User: The target is flavin reductase from an Actinomycetes bacterium.

Target sequence: MADLDFRALLGRWGTGVSVITAQSSEGPAGGTVNAFTALSLEPPLVLVCFDLSSRTLHAVRESERFAVNILSAAQQETSRLFATKRPQSDKFFETPHRLEHGAPVLDGSLAWLVCSLDSELRRGDHVIAIGQVLDGGYDEHADPLLYYRGSYLQPPMSKEN

Starting binder: SEEDEDVERFLREQEPHIRKLAARIQDREFAAEALREAERLIEQTREAVRRGDDDGTVGLIIAIGALFNYMLRQYLAEEAQQ

Predicted starting complex, target first:
Amino acid sequence: MADLDFRALLGRWGTGVSVITAQSSEGPAGGTVNAFTALSLEPPLVLVCFDLSSRTLHAVRESERFAVNILSAAQQETSRLFATKRPQSDKFFETPHRLEHGAPVLDGSLAWLVCSLDSELRRGDHVIAIGQVLDGGYDEHADPLLYYRGSYLQPPMSKEN
Amino acid sequence: SEEDEDVERFLREQEPHIRKLAARIQDREFAAEALREAERLIEQTREAVRRGDDDGTVGLIIAIGALFNYMLRQYLAEEAQQ
């Protein structure tokens, strides 16, 4: 009987890519995730899961605010950068951003949401953060950054440009 | 425990959000099936909490969120066809 390769199976689920960002007293912090999920329309709630050791989680707890930056196809290098363990100050020095409602928002994103921290659920070394959406925006002309089988998909070629 | 009570509170608060969205979905068969799946996931989450299965509990909470997103896609598709 062949062994089940769960990681390979999950890799075939193509996803968008998001960077979660928050402001701390030591500066901005952020980390790449593949997705977040909605929990409610009214009130508008979302869920993000962190490892307990996450530097981004520390900033979320301190500020009680975070942004979900849904990345555009032009932000492939941003996605890679925020997936590393490099110092947060280096990441944000290299990445254009602005503050919205006390949370860093990355310029050039497909969409962004800024949330207040509503609650947390801790189970073992996981923390599920529930955020209530305060504000958001999107770029109608940007293409999404897509992640499939451990790779970013190339944007399609378009004759309309 | 306090962590267990937090999960139970989440489940009790999430259920009406799911029901409110289901009420807005025009495809009543889809909505009824989504509500049955929500009830199943909520009970499975309670069972995972009772047996101290932390990874299972996290996965089930994420699955409840995924169900909400699936329902949201149905609702938004129906709105777009108007």
């Amino acid at each position: 009987m062949a062994d089940l390769d769960f990681r390979a199976l999950l890799g075939r689920w193509g996803t968008g890519v998001s960077v979660i960002t928050a402001q701390s007293s030591e500066g901005p912090a952020g980390g790449t995730v593949n997705a977040f999920t909605a929990l409610s329309l009214e009130p508008p709630l979302v869920l993000v899961c962190f490892d307990l050791s996450s530097r981004t989680l520390h900033a979320v707890r301190e500020s009680e605010r975070f942004a979900v930056n849904i990345l555009s196809a032009a932000q492939q290098e941003t996605s890679r950068l925020f997936a590393t363990k490099r110092p947060q100050s280096d990441k944000f020095f290299e990445t254009p951003h602005r503050l919205e409602h006390g949370a860093p928002v990355l310029d050039g994103s497909l969409a962004w949401l800024v949330c207040s921290l509503d609650s947390e659920l801790r189970r073992g070394d996981h923390v599920i953060a529930i955020g209530q959406v305060l504000d958001g925006g999107y770029d109608e002309h940007a293409d999404p950054l897509l992640y499939y089988r451990g790779s970013y998909l190339q944007p399609p070629m378009s004759k309309e440009n | 425990s306090e962590e267990d009570e937090d999960v139970e509170r989440f489940l009790r608060e999430q259920e009406p959000h799911i029901r409110k969205l289901a009420a807005r979905i025009q495809d009543r068969e889809f909505a009824a099936e989504a509500l049955r799946e929500a009830e199943r996931l909520i009970e499975q989450t309670r069972e995972a909490v009772r047996r101290g299965d932390d990874d299972g509990t996290v996965g089930l909470i994420i699955a409840i969120g995924a169900l909400f997103n699936y329902m949201l896609r149905q609702y938004l598709a129906e709105e777009a066809q108007q």

Advisor: All structures and binding outcomes here are predictions, with no affinity measurements behind them.

User: What does Val58Ala/Phe68Trp do to the binder?

Advisor: The predicted effect is negative, so the starting design remains the baseline. In the binder's third helix, Ala58 keeps the target's His126 but no longer reaches its Arg123. The bulkier Trp68 covers the same target stretch as phenylalanine, Ala38 to Leu41, so its size buys no new partner. Either swap could be responsible.

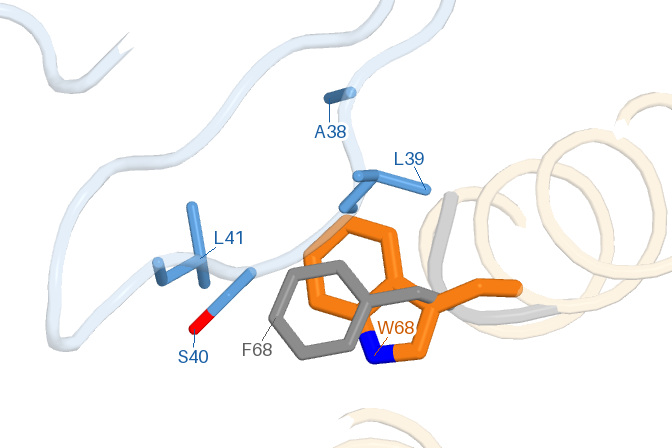
Phe68Trp beside target Ala38 to Leu41, with the old side chain gray, the new one orange and target residues blue. The close-ups each come from a single predicted structure, whose polar contacts are dashed; some don't hold up in repeat predictions, and the text doesn't count them.

User: What about Asp55Phe/Gly65Gln?

Advisor: This is expected to reduce affinity sharply, and the binder has no reliable placement. In the baseline, Asp55 sits near the target's like-charged Asp125, while Gly65 makes a backbone hydrogen bond to target Thr37. Glutamine may not fit so close to that strand, though the large Phe55 could also interfere.

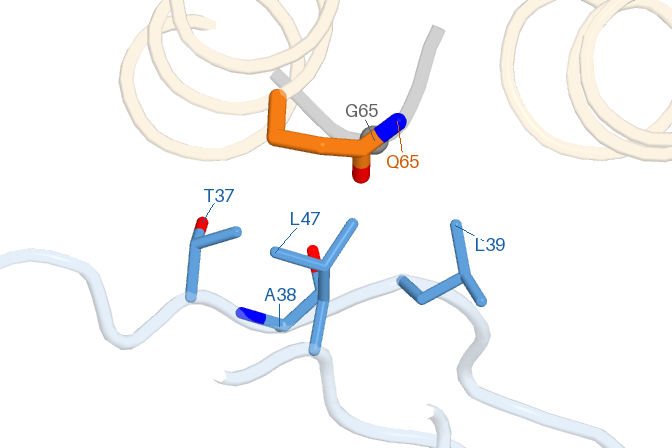
Gly65Gln with target Thr37, Ala38, Leu39 and Leu47.

User: And Asp4Lys/Gln14Thr/Phe68Thr?

Advisor: The predicted effect is strongly negative, leaving the binding mode uncertain. In the first helix, lysine puts a positive charge where Asp4 pairs with target Arg123, and threonine shortens the side chain that hydrogen-bonds to target Leu39's backbone. Thr68 also gives up a broad aromatic surface. All are plausible causes.

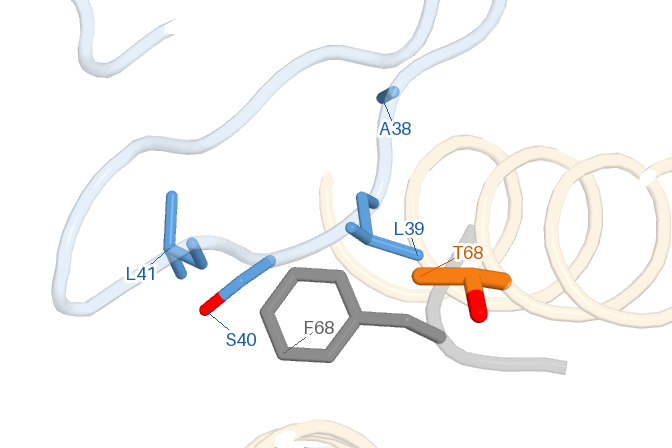
Phe68Thr with target Ala38 to Leu41.

User: How does Gln14Leu/Tyr75Gln fare?

Advisor: It is expected to reduce affinity. Leu14 still rests against target Leu39 but cannot hydrogen-bond to its backbone. Late in the third helix, Gln75 loses tyrosine's contact with target Leu41. Both losses probably matter.

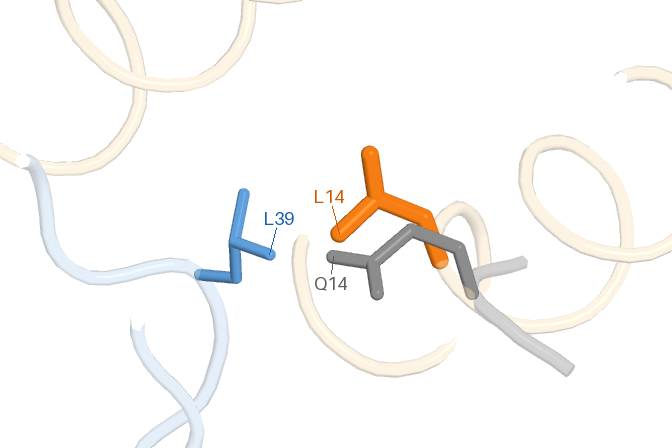
Gln14Leu beside target Leu39.

User: What happens with Asp4Ala/Phe10Tyr/Leu21Glu?

Advisor: Predicted affinity falls steeply, and no dependable complex emerges. Ala4 cannot form the salt bridge to target Arg123. Tyr10 adds a hydroxyl where phenylalanine nestles among the target's nonpolar Leu39, Leu121 and Ile130, and Glu21 brings charge near its Leu41. Burying polar groups may be part of the cost.

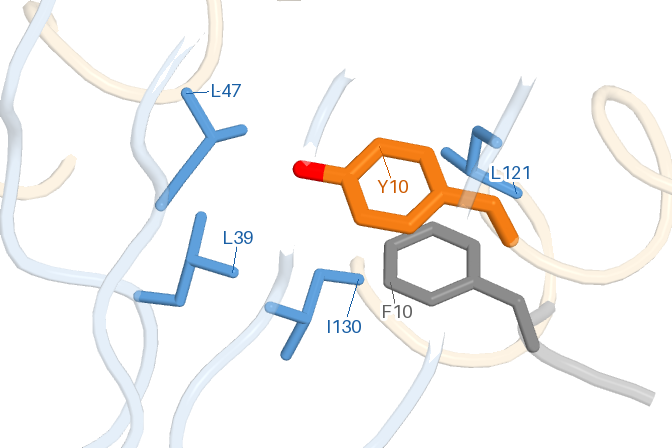
Phe10Tyr with target Leu39, Leu47, Leu121 and Ile130.

User: And Thr57Ser/Ile61Phe?

Advisor: The predicted effect is again strongly negative, with no clear docking arrangement. In the baseline's third helix, Thr57 leans on target Arg123 and Ile61 fits against target Leu121 and Ile128. Serine removes a methyl group, while phenylalanine's rigid ring may crowd a site suited to isoleucine.

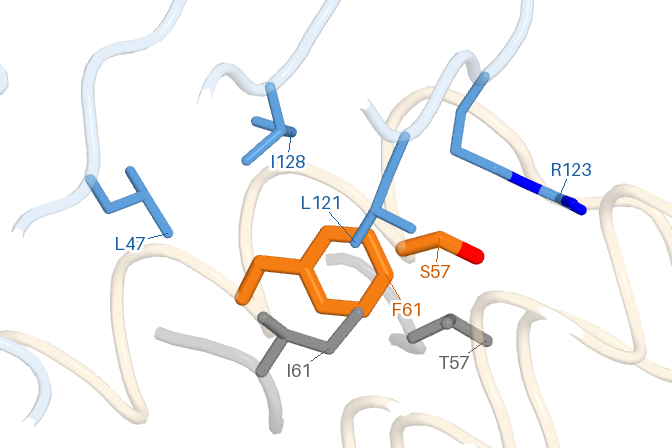
Thr57Ser/Ile61Phe with target Leu47, Leu121, Arg123 and Ile128.

User: What does His17Arg/Asn69Ser/Gln74Arg do?

Advisor: It is expected to enhance affinity and becomes the baseline. Where Asn69 only grazes target Thr37 and Ala38, the shorter serine hydrogen-bonds to Ala38's backbone. Arg17 gives up histidine's hydrogen bond to target Ser40 and its contact with Pro43, and position 74 stays clear of the target.

Elsewhere, binder Lys20 and Gly65 lose their hydrogen bonds, while Asp55 gains one to target His126. Ser69 is a plausible source of the gain, but its effect is not isolated.

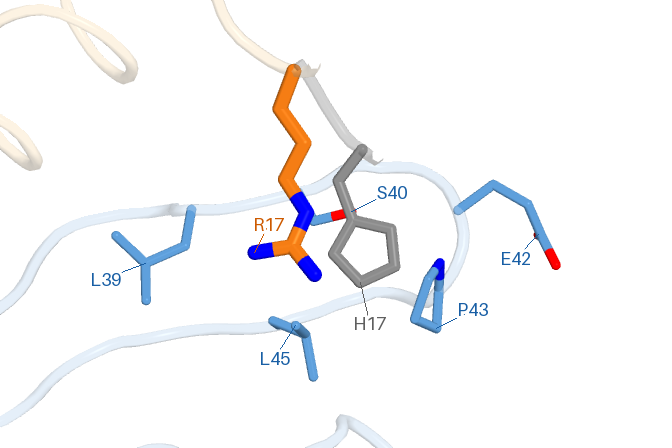
His17Arg with target Leu39, Ser40, Glu42, Pro43 and Leu45.

User: What about Ser69Thr/Arg73Glu?

Advisor: The predicted effect is positive, and both swaps carry forward. Thr69 keeps the hydrogen bond to target Ala38's backbone while adding a methyl group. Neither residue at binder position 73 touches the target consistently, so the contacts leave the gain unexplained.

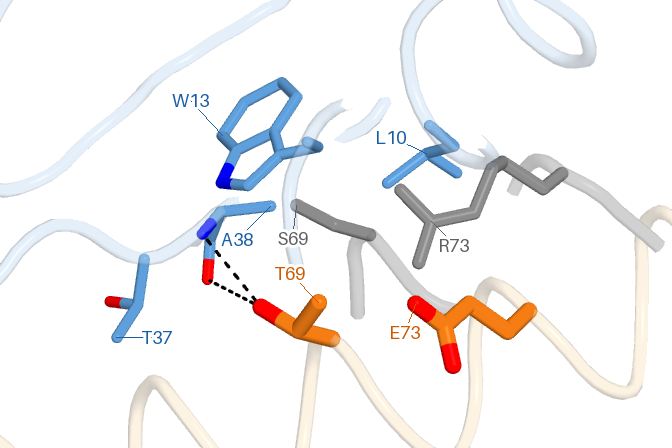
Ser69Thr/Arg73Glu with target Leu10, Trp13, Thr37 and Ala38.

User: And Phe10Ile/Val58Tyr?

Advisor: A large drop in affinity is expected, and the binder's position becomes uncertain. Isoleucine may underfill the space Phe10 occupies against target Leu39, Leu121 and Ile130. Tyrosine may be too large for Val58's place beside target Arg123 and His126.

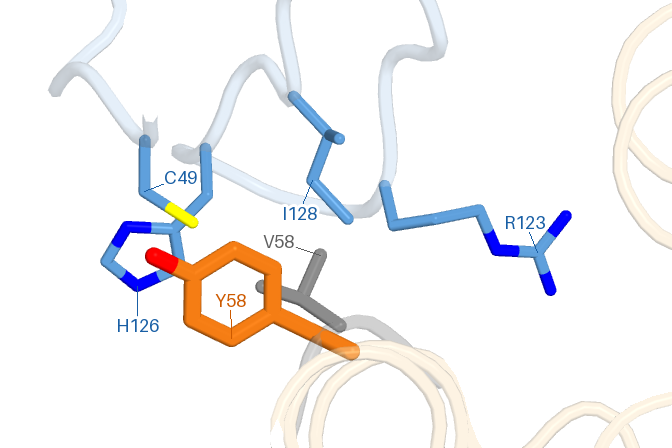
Val58Tyr with target Cys49, Arg123, His126 and Ile128.

User: How does Ala66Arg/Glu73Arg compare?

Advisor: This pair is expected to enhance affinity, making it the new baseline. Ala66 only skims target Thr37, whereas arginine also reaches lightly to Asn34 and Ala35. The restored Arg73 brushes target Trp13 and Gly14. Binder Arg24 regains a salt bridge with target Glu42, while Asp55 loses its bond to His126. The added reach and salt bridge may help, though neither swap can be credited alone.

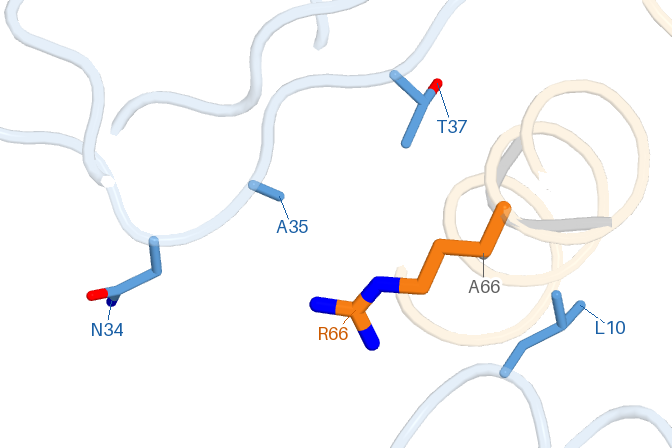
Ala66Arg with target Leu10, Asn34, Ala35 and Thr37, the old binder overlaid on the new pose.

User: What about Arg66Lys/Phe68Leu?

Advisor: The predicted effect is negative, so the baseline stands. Lys66 retains only a faint touch on target Thr37. Leu68 keeps target Leu39 but loses Ala38 and Ser40, and binder Val7 and Gln14 also lose packing contacts. The smaller side chains seem to cover too little of the target.

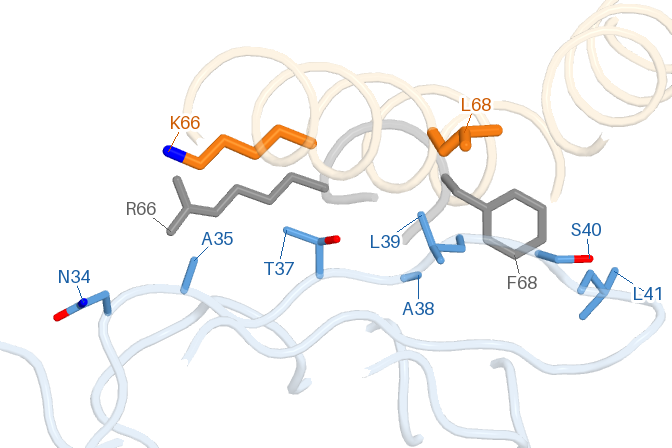
Arg66Lys/Phe68Leu with target Asn34, Ala35 and Thr37 to Leu41.

User: And Glu33Ala/Glu37Leu/Arg51Gln?

Advisor: These are expected to reduce affinity. None of the original residues, all in the second helix, contacts the target steadily. Leu37 gains contact with target Phe6, and binder Asp55 bonds to target His126, so the contacts do not explain the decline. Removing charges might affect the binder's own stability.

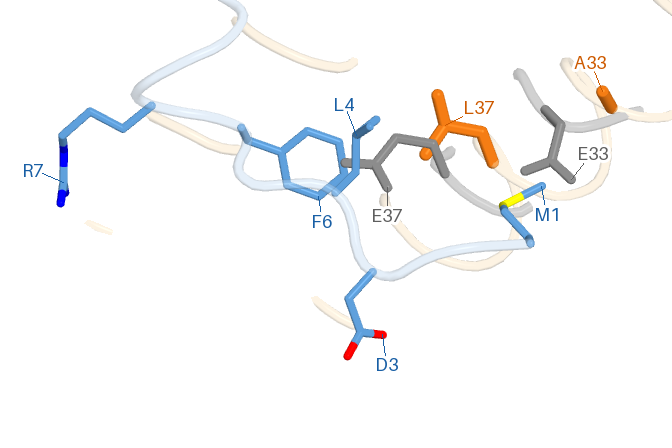
Glu33Ala/Glu37Leu with target Met1, Asp3, Leu4, Phe6 and Arg7.

User: What does Val49Ala/Leu67Val change?

Advisor: The predicted effect is neutral, and neither swap is kept. Ala49 replaces a glancing contact with target Arg123 with a backbone hydrogen bond, and Val67 now just reaches target Leu10. Binder Glu3 and Phe10 gain contacts while Val7 loses Arg123, perhaps a rearrangement with no net benefit.

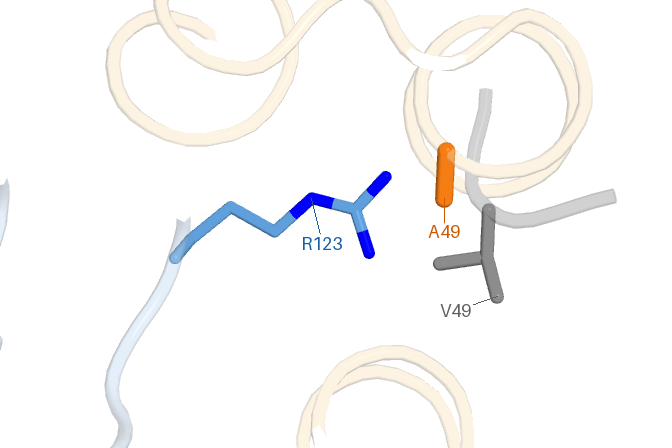
Val49Ala beside target Arg123.

User: How about Gly59Ala/Thr69Ser/Leu76Phe?

Advisor: Predicted affinity is essentially unchanged, so the baseline holds. Position 59 stays out of contact, and Ser69 preserves the bond to target Ala38. Unlike leucine, Phe76 lies against target Arg7 and Leu10, and binder Glu79 pairs with Arg7. These additions may be too peripheral to help, or offset by the other swaps.

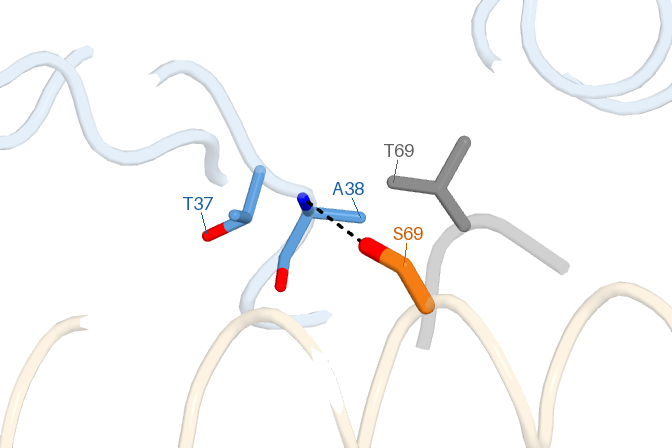
Thr69Ser with target Thr37 and Ala38.

User: And Phe30Leu/Asp54Ala?

Advisor: The expected effect is negligible, and the baseline stays. Leu30 loses the ring's contact with target Phe6. Ala54 still touches target Arg123 but loses the salt bridge and the contact with Gly124. Binder Val49 settles against Arg123 as Val7 leaves it. The lost interactions appear dispensable here.

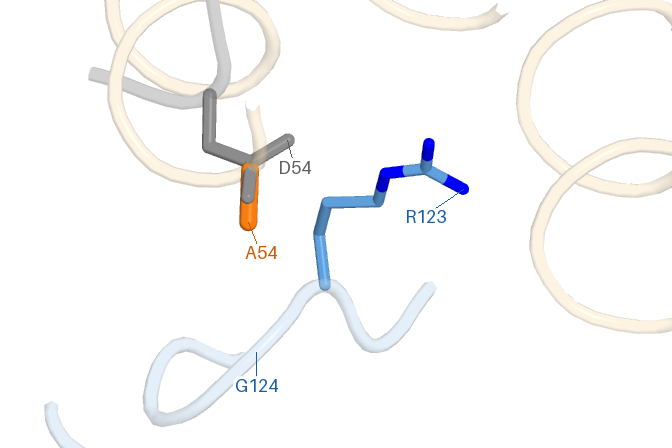
Asp54Ala with target Arg123 and Gly124.

User: Which design is best overall?

Advisor: The baseline reached with Ala66Arg/Glu73Arg. Relative to the start it carries His17Arg/Ala66Arg/Asn69Thr/Gln74Arg, and it is predicted to bind far better, with a confidently modelled interface.

Final binder: SEEDEDVERFLREQEPRIRKLAARIQDREFAAEALREAERLIEQTREAVRRGDDDGTVGLIIAIGRLFTYMLRRYLAEEAQQ

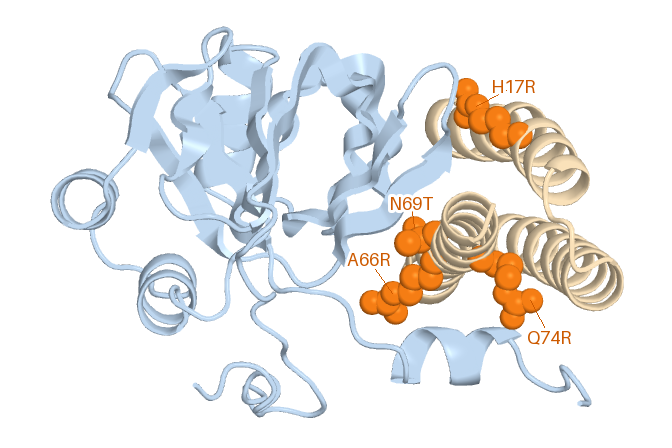
The final complex, with the target pale blue, the binder pale orange and side chains that differ from the start as orange spheres.

User: What does this target want from a binder?

Advisor: The predictions favor close-fitting nonpolar side chains against the target's strands, though every design combines swaps, so single-position preferences are inferences. On the binder, that means Phe10 against target Leu39, Leu121 and Ile130, Phe68 along Ala38 to Ser40, and the branched Val58 and Ile61 near His126 and Ile128. Binder Leu72 and Tyr75 cover target Leu41, while Tyr70 meets Phe6 and Leu10.

They also favor hydrogen bonds to the target's backbone, from Gln14 to Leu39 and from serine or threonine at 69 to Ala38. Around the edge, binder Asp4 and Arg24 complement target Arg123 and Glu42, and the long Arg66 reaches toward Asn34.

Designs that enlarge Gly65 or Ile61, resize Val58, or replace Phe10 or Phe68 all fare worse in the predictions, so those changes are best avoided. Extra contacts around the target's first helix do not guarantee a predicted gain.